# A nanobody against a Deinococcus antibiotic biosynthesis monooxygenase

The surface this nanobody covers on the Deinococcus antibiotic biosynthesis monooxygenase consists mainly of a helix and a neighbouring loop, mixing hydrophobic side chains, charges and exposed backbone.

Target sequence: MHPKHIHYLEGRGEQAEGLLLAFLQRLGSEPGLLGAYLLAAPTQPDVWLLESHWEGEVPVLDIPQGYQHWSFEVRAALGEGGQAT

Starting nanobody: QVQLAETGGGLVQPGGARTLSCAASESLSSIFKMGWYRQAPGKPRELVAEIGNAGRTYYGDSLKGRFTISRDNAANTVNLQMNNLAPEDTALYYCNALKVDIDGIDDYWGQGTQVTVSS

Co-folded model of the target and the binder:
Amino acid sequence: MHPKHIHYLEGRGEQAEGLLLAFLQRLGSEPGLLGAYLLAAPTQPDVWLLESHWEGEVPVLDIPQGYQHWSFEVRAALGEGGQAT
Amino acid sequence: QVQLAETGGGLVQPGGARTLSCAASESLSSIFKMGWYRQAPGKPRELVAEIGNAGRTYYGDSLKGRFTISRDNAANTVNLQMNNLAPEDTALYYCNALKVDIDGIDDYWGQGTQVTVSS
């Protein structure tokens, strides 16, 4: 079980963590979601990144105005138990 | 500053239906999320439904699929269709808008509209 696409949503500032945490919780019901993480950048304490893993196409998500977002297609992966794909 | 105006409340019989409407003073495209909350006497305010700027919806667990949120960009409104109403749905229903910009996150609330389901 590995993603076909990974989406990133970046927020900045004091309120971004709370907004992105709520976003993460809402994602839990989305079909095709394999997992998601709210990440902090230790050297950039004002920056928050929500990473989500998708079995297929990333759906059209609600993006807060002014937040940056982008997607990547997974071209290779090393799976759990040493299975490569 | 977003202003919100709720309409559609009133008295309804059990099993009945009702549509609440919330008109926004700004284009819906400038608002990140809009939603409906309700508060019955002696209870905390709870989420009923929300809809985001890409049209994604989320519902509170207690609604059991009886309510549908939608938006009408032409009318600049967000609507809540409520079906199979029961006395436990009696509450003050509030429209909420969440606006996000570079400087922060702002919540806006309507005055509320009362829905009363008679016994």

Numbering runs sequentially along each chain, not by an antibody scheme. The target's helix carries Q15, L19 and R26, with E30 just beyond it, and its loop includes V60 through Y67. All structures and outcomes here are computed, not measured in an assay. Each design is built from and compared with the reference, the best design so far.

## CDR1 and its neighbours between helix and loop

K33W gives a better predicted binder than the starting nanobody. In CDR1, the lysine holds a positive charge close to target R26, whereas tryptophan lies against target L19, A22, F23 and R26. Replacing repulsion with a broad ring probably outweighs the lost hydrogen bond from binder R56 to the target's V60 backbone. This design becomes the reference.

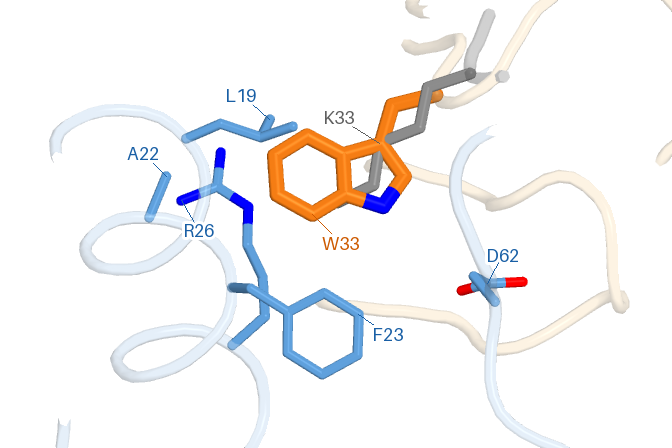
K33W near target L19, A22, F23 and R26, with the old side chain gray, the new one orange and target residues blue. Dashes in these pictures mark polar contacts in a single prediction; the discussion ignores those that don't recur across predictions.

With F32Y/Y58L/L98E, predicted binding is improved. In CDR3, E98 forms a salt bridge with target R26, where leucine only grazes target L19. Y32 gives up target L19 and F23 but hydrogen-bonds to the D62 backbone, and L58 in CDR2 stays against target R26. Binder S29 and I31 gain backbone hydrogen bonds to target Q65, while W33 now rests on target R26 and D62. The added polar pairing plausibly helps, though no change is isolated. All three are carried forward.

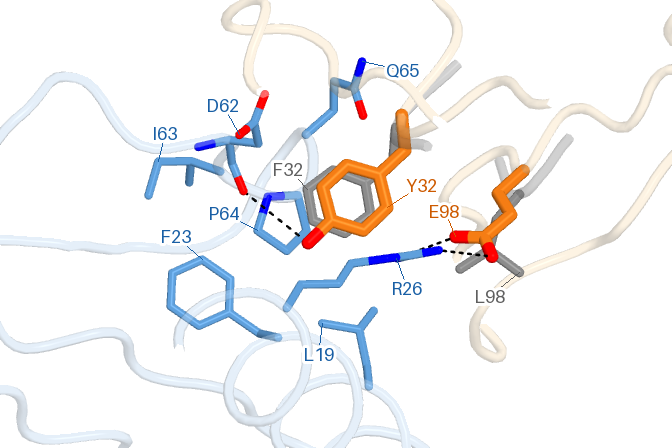
F32Y and L98E with target L19, R26 and D62 through Q65.

Y32F/N53I/A54G is a much poorer predicted binder. In the reference, all three positions hydrogen-bond to target D62, and N53 also bonds to the target's I63 backbone. The changes remove polar groups and add flexibility, but the variant cannot be placed reliably, so its contacts are unknown.

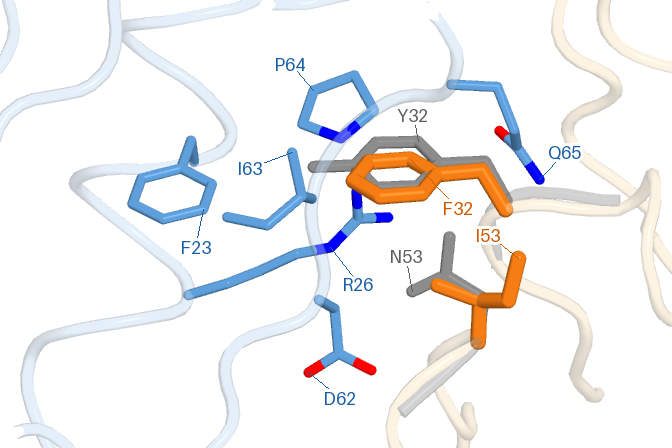
Y32F and N53I laid onto the reference pose, beside target D62 through Q65.

W33Y reduces predicted binding. Tyrosine keeps tryptophan's contacts with target R26 and D62 and even adds a hydrogen bond to D62. The contacts do not explain the loss, although the larger ring may simply fill the space better.

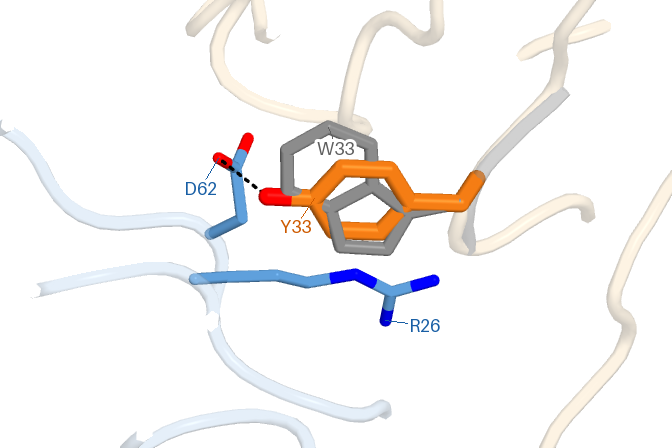
W33Y with target R26 and D62.

## Around target R26, E30 and D62

E50F/A54E/G104N sharply reduces predicted binding. Phenylalanine removes the CDR2 salt bridge to target R26 and makes no lasting contact instead. E54 keeps its backbone bond but brings an acid close to target D62, while N104, like glycine, only brushes target Q15. Lost attraction and new repulsion are both plausible causes.

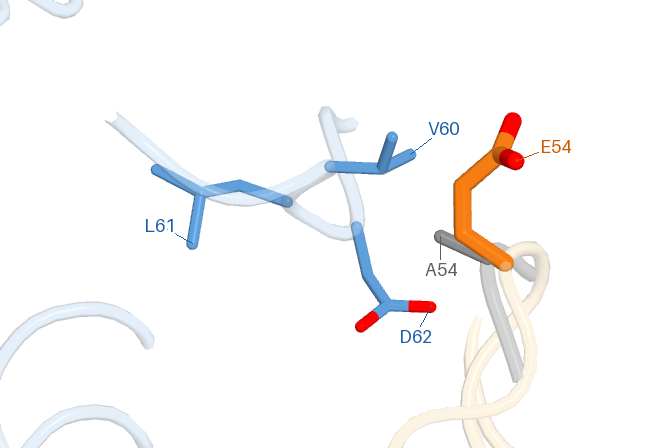
A54E with target V60, L61 and D62.

For W33Y/E50D/G55K, predicted binding is greatly reduced. The shorter D50 still pairs with target R26, K55 retains the backbone bond to target D62, and Y33 adds its own bond there. However, binder L58 leaves target R26 and binder I31 loses target Q65, suggesting a disturbed fit despite the preserved charge pairing.

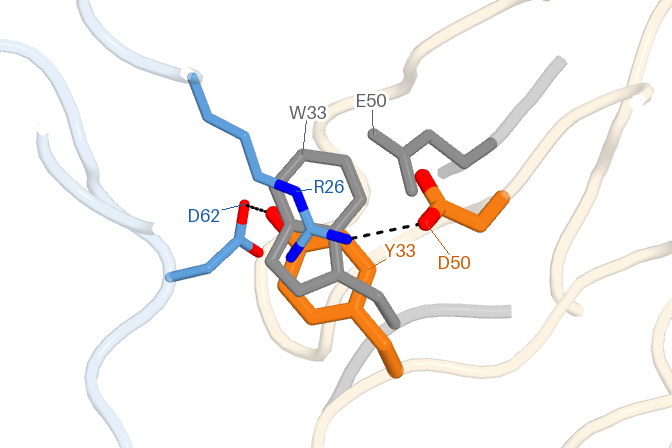
W33Y and E50D with target R26 and D62.

G52K/R56N/D103Y yields a far poorer predicted binder, with no dependable model of the complex. In the reference, binder R56 bridges target E30 and D62, G52 lies just off target D62, and D103 skims target Q15. Losing the arginine's charge or crowding the glycine's site could each do harm.

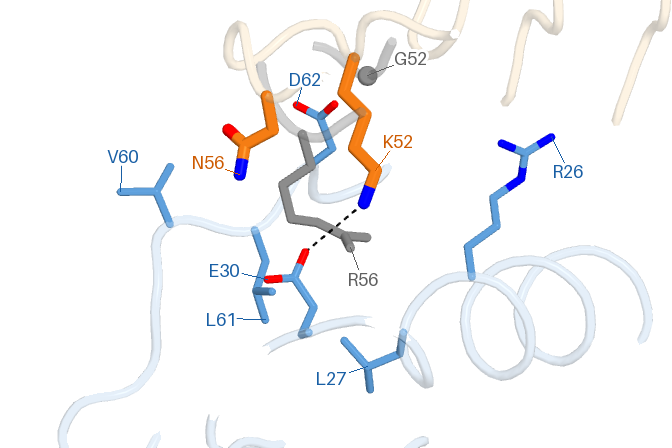
R56N and G52K with target R26, E30 and D62.

Predicted binding also falls steeply with I31M/R56S/E98D. S56 hydrogen-bonds to target E30 and D62 but cannot form arginine's salt bridges, and D98, a carbon shorter than glutamate, scarcely reaches target R26. M31 keeps the backbone bond to target Q65, so the missing charge pairs are the likelier explanation.

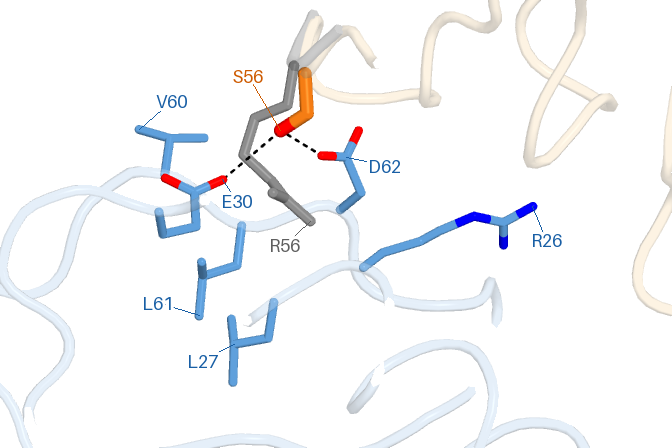
R56S with target R26, E30 and D62.

W33Y/L58Y/E98L is a much poorer predicted binder. Y33 and Y58 both still lie against target R26, but L98 trades the salt bridge there for a glancing contact with target L19. Binder R56 also loses its bond to the target's R26 backbone. These losses probably compound the cost of W33Y.

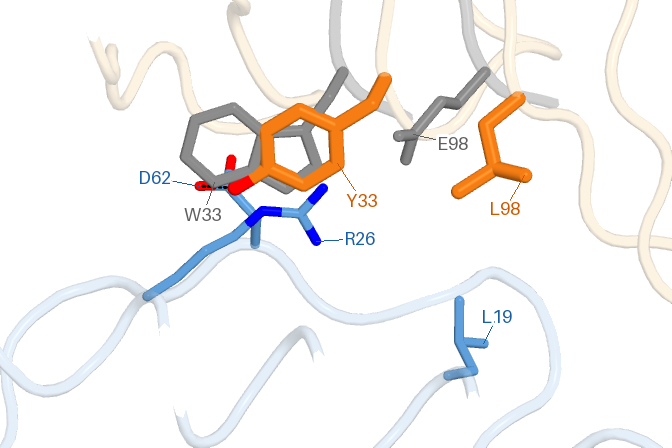
W33Y and E98L with target L19, R26 and D62.

## CDR1 and CDR2 along the target loop

With S29G/Y32Q/G104R, predicted binding is strongly reduced. Binder positions 29 and 31 both lose their backbone bonds to target Q65. Q32 still bonds to the target's D62 backbone but packs only against P64, and R104 finds no stable partner. The pattern suggests a loosened hold on the target loop.

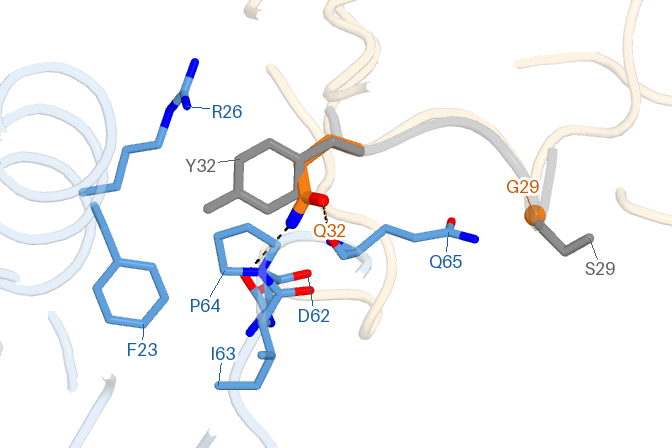
Y32Q and S29G with target D62, I63, P64 and Q65.

S30D/W33M/E98L greatly reduces predicted binding. M33 touches target R26 but no longer D62, and L98 forfeits the salt bridge to target R26. D30, like serine, hardly meets target Q65, so the other two changes are the stronger suspects.

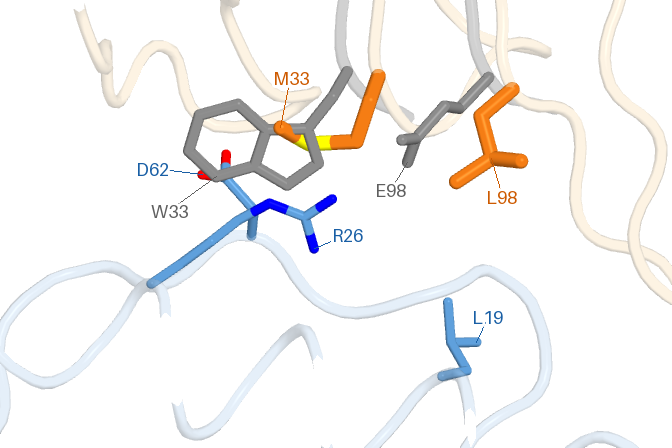
W33M and E98L with target L19, R26 and D62.

I31Y/W33R/G52E makes a far poorer predicted binder, and its placement on the target is uncertain. Judging from the reference, R33 would replace tryptophan's packing with a like charge beside target R26, and E52 would put an acid beside target D62. Binder I31 bonds through its backbone, leaving tyrosine's effect unclear.

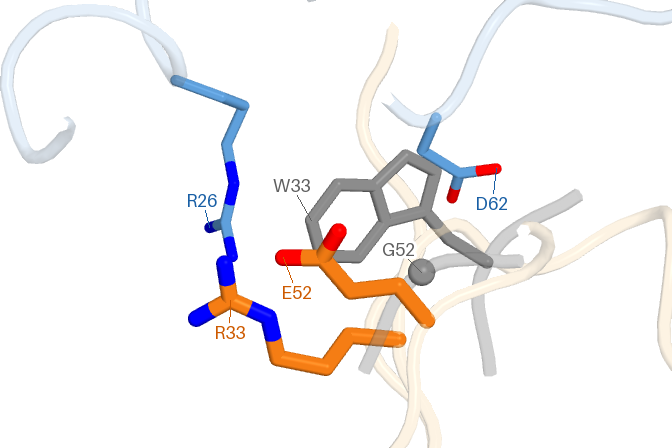
W33R and G52E with target R26 and D62.

W33Y/N53T/L58R leaves predicted binding much reduced. Y33 again bonds to target D62, but T53 loses asparagine's packing there and its bond to the target's I63 backbone. R58 sets a positive charge against target R26, where leucine is neutral. Each change could contribute.

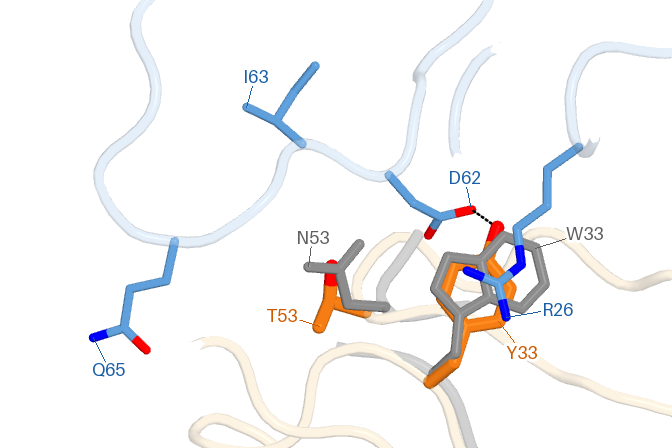
W33Y and N53T with target R26, D62 and I63.

## The rim near target Q65 and Q15

S30R leaves predicted binding essentially unchanged. Serine and arginine alike only graze target Q65, which suggests that this CDR1 side chain sits largely outside the interface. The change is not kept.

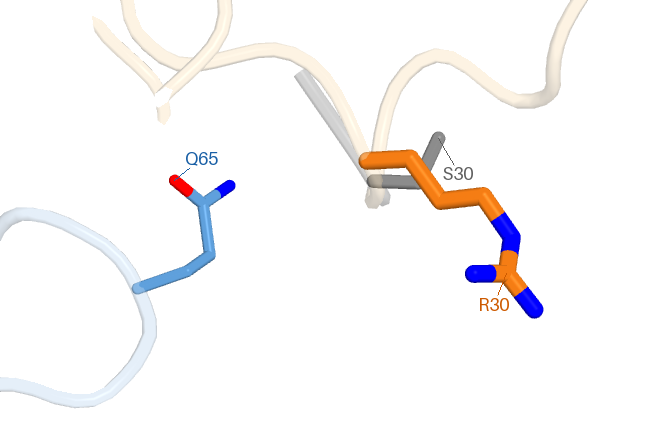
S30R with target Q65.

With I102E, predicted binding is about the same. The CDR3 isoleucine has no persistent target contact, and glutamate merely brushes target Q15, apparently too little to matter. The reference stays as it is.

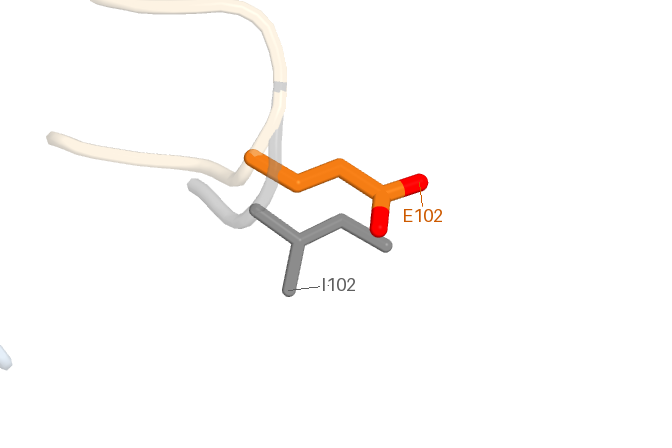
I102E, with no target residue close enough to be drawn.

## The centre of the interface

W33D/E98V/D103S is a much poorer predicted binder. D33 gains a salt bridge to target R26, but V98 loses one and tryptophan's packing disappears. S103 drops a faint contact with target Q15, and CDR1 loses its backbone bonds to target Q65. An acid at binder position 33 apparently cannot make up for these losses.

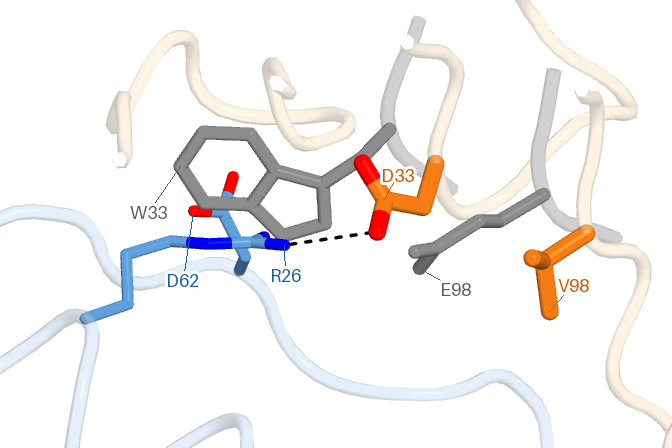
W33D and E98V with target R26 and D62.

G52A sharply reduces predicted binding, and no reliable bound arrangement emerges. The glycine makes only slight contact with target D62, yet it immediately precedes the CDR2 residues whose backbone grips that acid. There may be no room for even a methyl group, or the loop may need a conformation that favors glycine.

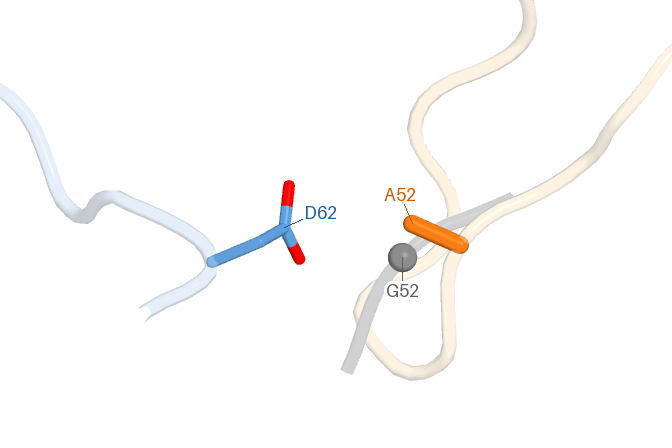
G52A with target D62.

G52A/N53R/R56G likewise gives a far poorer predicted binder that cannot be confidently positioned. It removes the asparagine that bonds to target I63 and the arginine that pairs with target E30 and D62. Since G52A alone is so damaging, their separate cost cannot be judged.

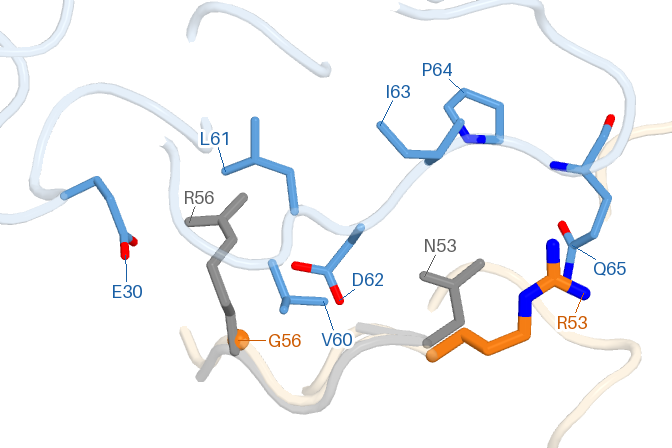
R56G and N53R laid onto the reference pose, beside target E30, D62 and I63.

## CDR3 and the start of the helix

With I102E/G104T/D106E, predicted binding is improved. E102 makes a backbone hydrogen bond to target Y67 that isoleucine lacks, and T104 rests against target Q15, which glycine only skims. Position 106 still has no steady partner. The unchanged binder D103 now meets target G13 and bonds to the backbone of target E14 and Q15. Because I102E alone is neutral, the gain seems to need one or both companions, perhaps to reshape CDR3. All three changes are kept.

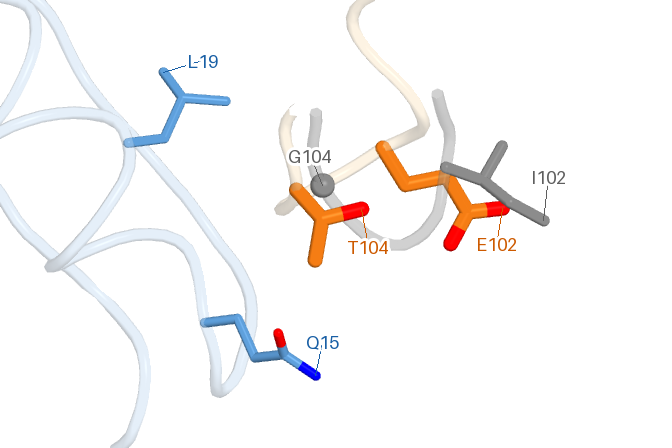
G104T and I102E with target Q15 and L19.

## The interface as a whole

The best design overall is F32Y/K33W/Y58L/L98E/I102E/G104T/D106E, a far better predicted binder than the start, with a confidently modelled interface.

Final nanobody: QVQLAETGGGLVQPGGARTLSCAASESLSSIYWMGWYRQAPGKPRELVAEIGNAGRTLYGDSLKGRFTISRDNAANTVNLQMNNLAPEDTALYYCNAEKVDEDTIEDYWGQGTQVTVSS

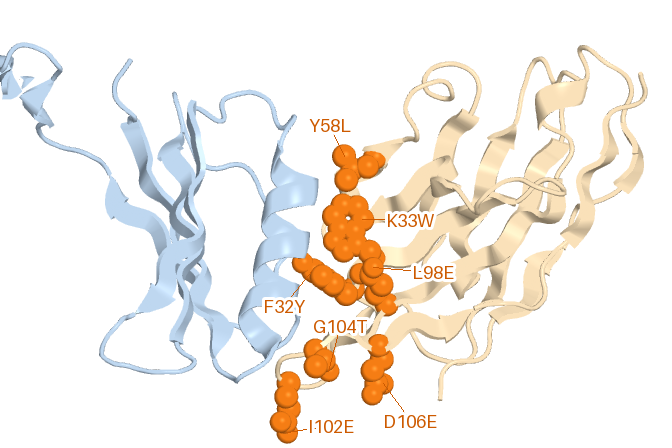
The final complex, with the target pale blue, the binder pale orange and side chains that differ from the start as orange spheres.

The predictions favor a binder that surrounds target R26 with glutamates at 50 and 98, tryptophan at 33 and a neutral side chain such as leucine at 58. Around target D62, they favor tyrosine at 32, glycine at 52, asparagine at 53 and an arginine at 56 that also reaches target E30. Backbone hydrogen bonds run from binder residues 53 to 55 to target D62, and from 29 and 31 to target Q65. In CDR3, E102, D103 and T104 extend the interface to target Y67 and the start of the helix.

The evidence is clearest for binder W33 and G52, which single changes isolate, while the other preferences rest on combined changes. Binder position 30 tolerates arginine without benefit. The predictions disfavor positive charge beside target R26, shortening or removing the acids that pair with it, giving up binder R56, a smaller residue at 33, and anything larger than glycine at 52.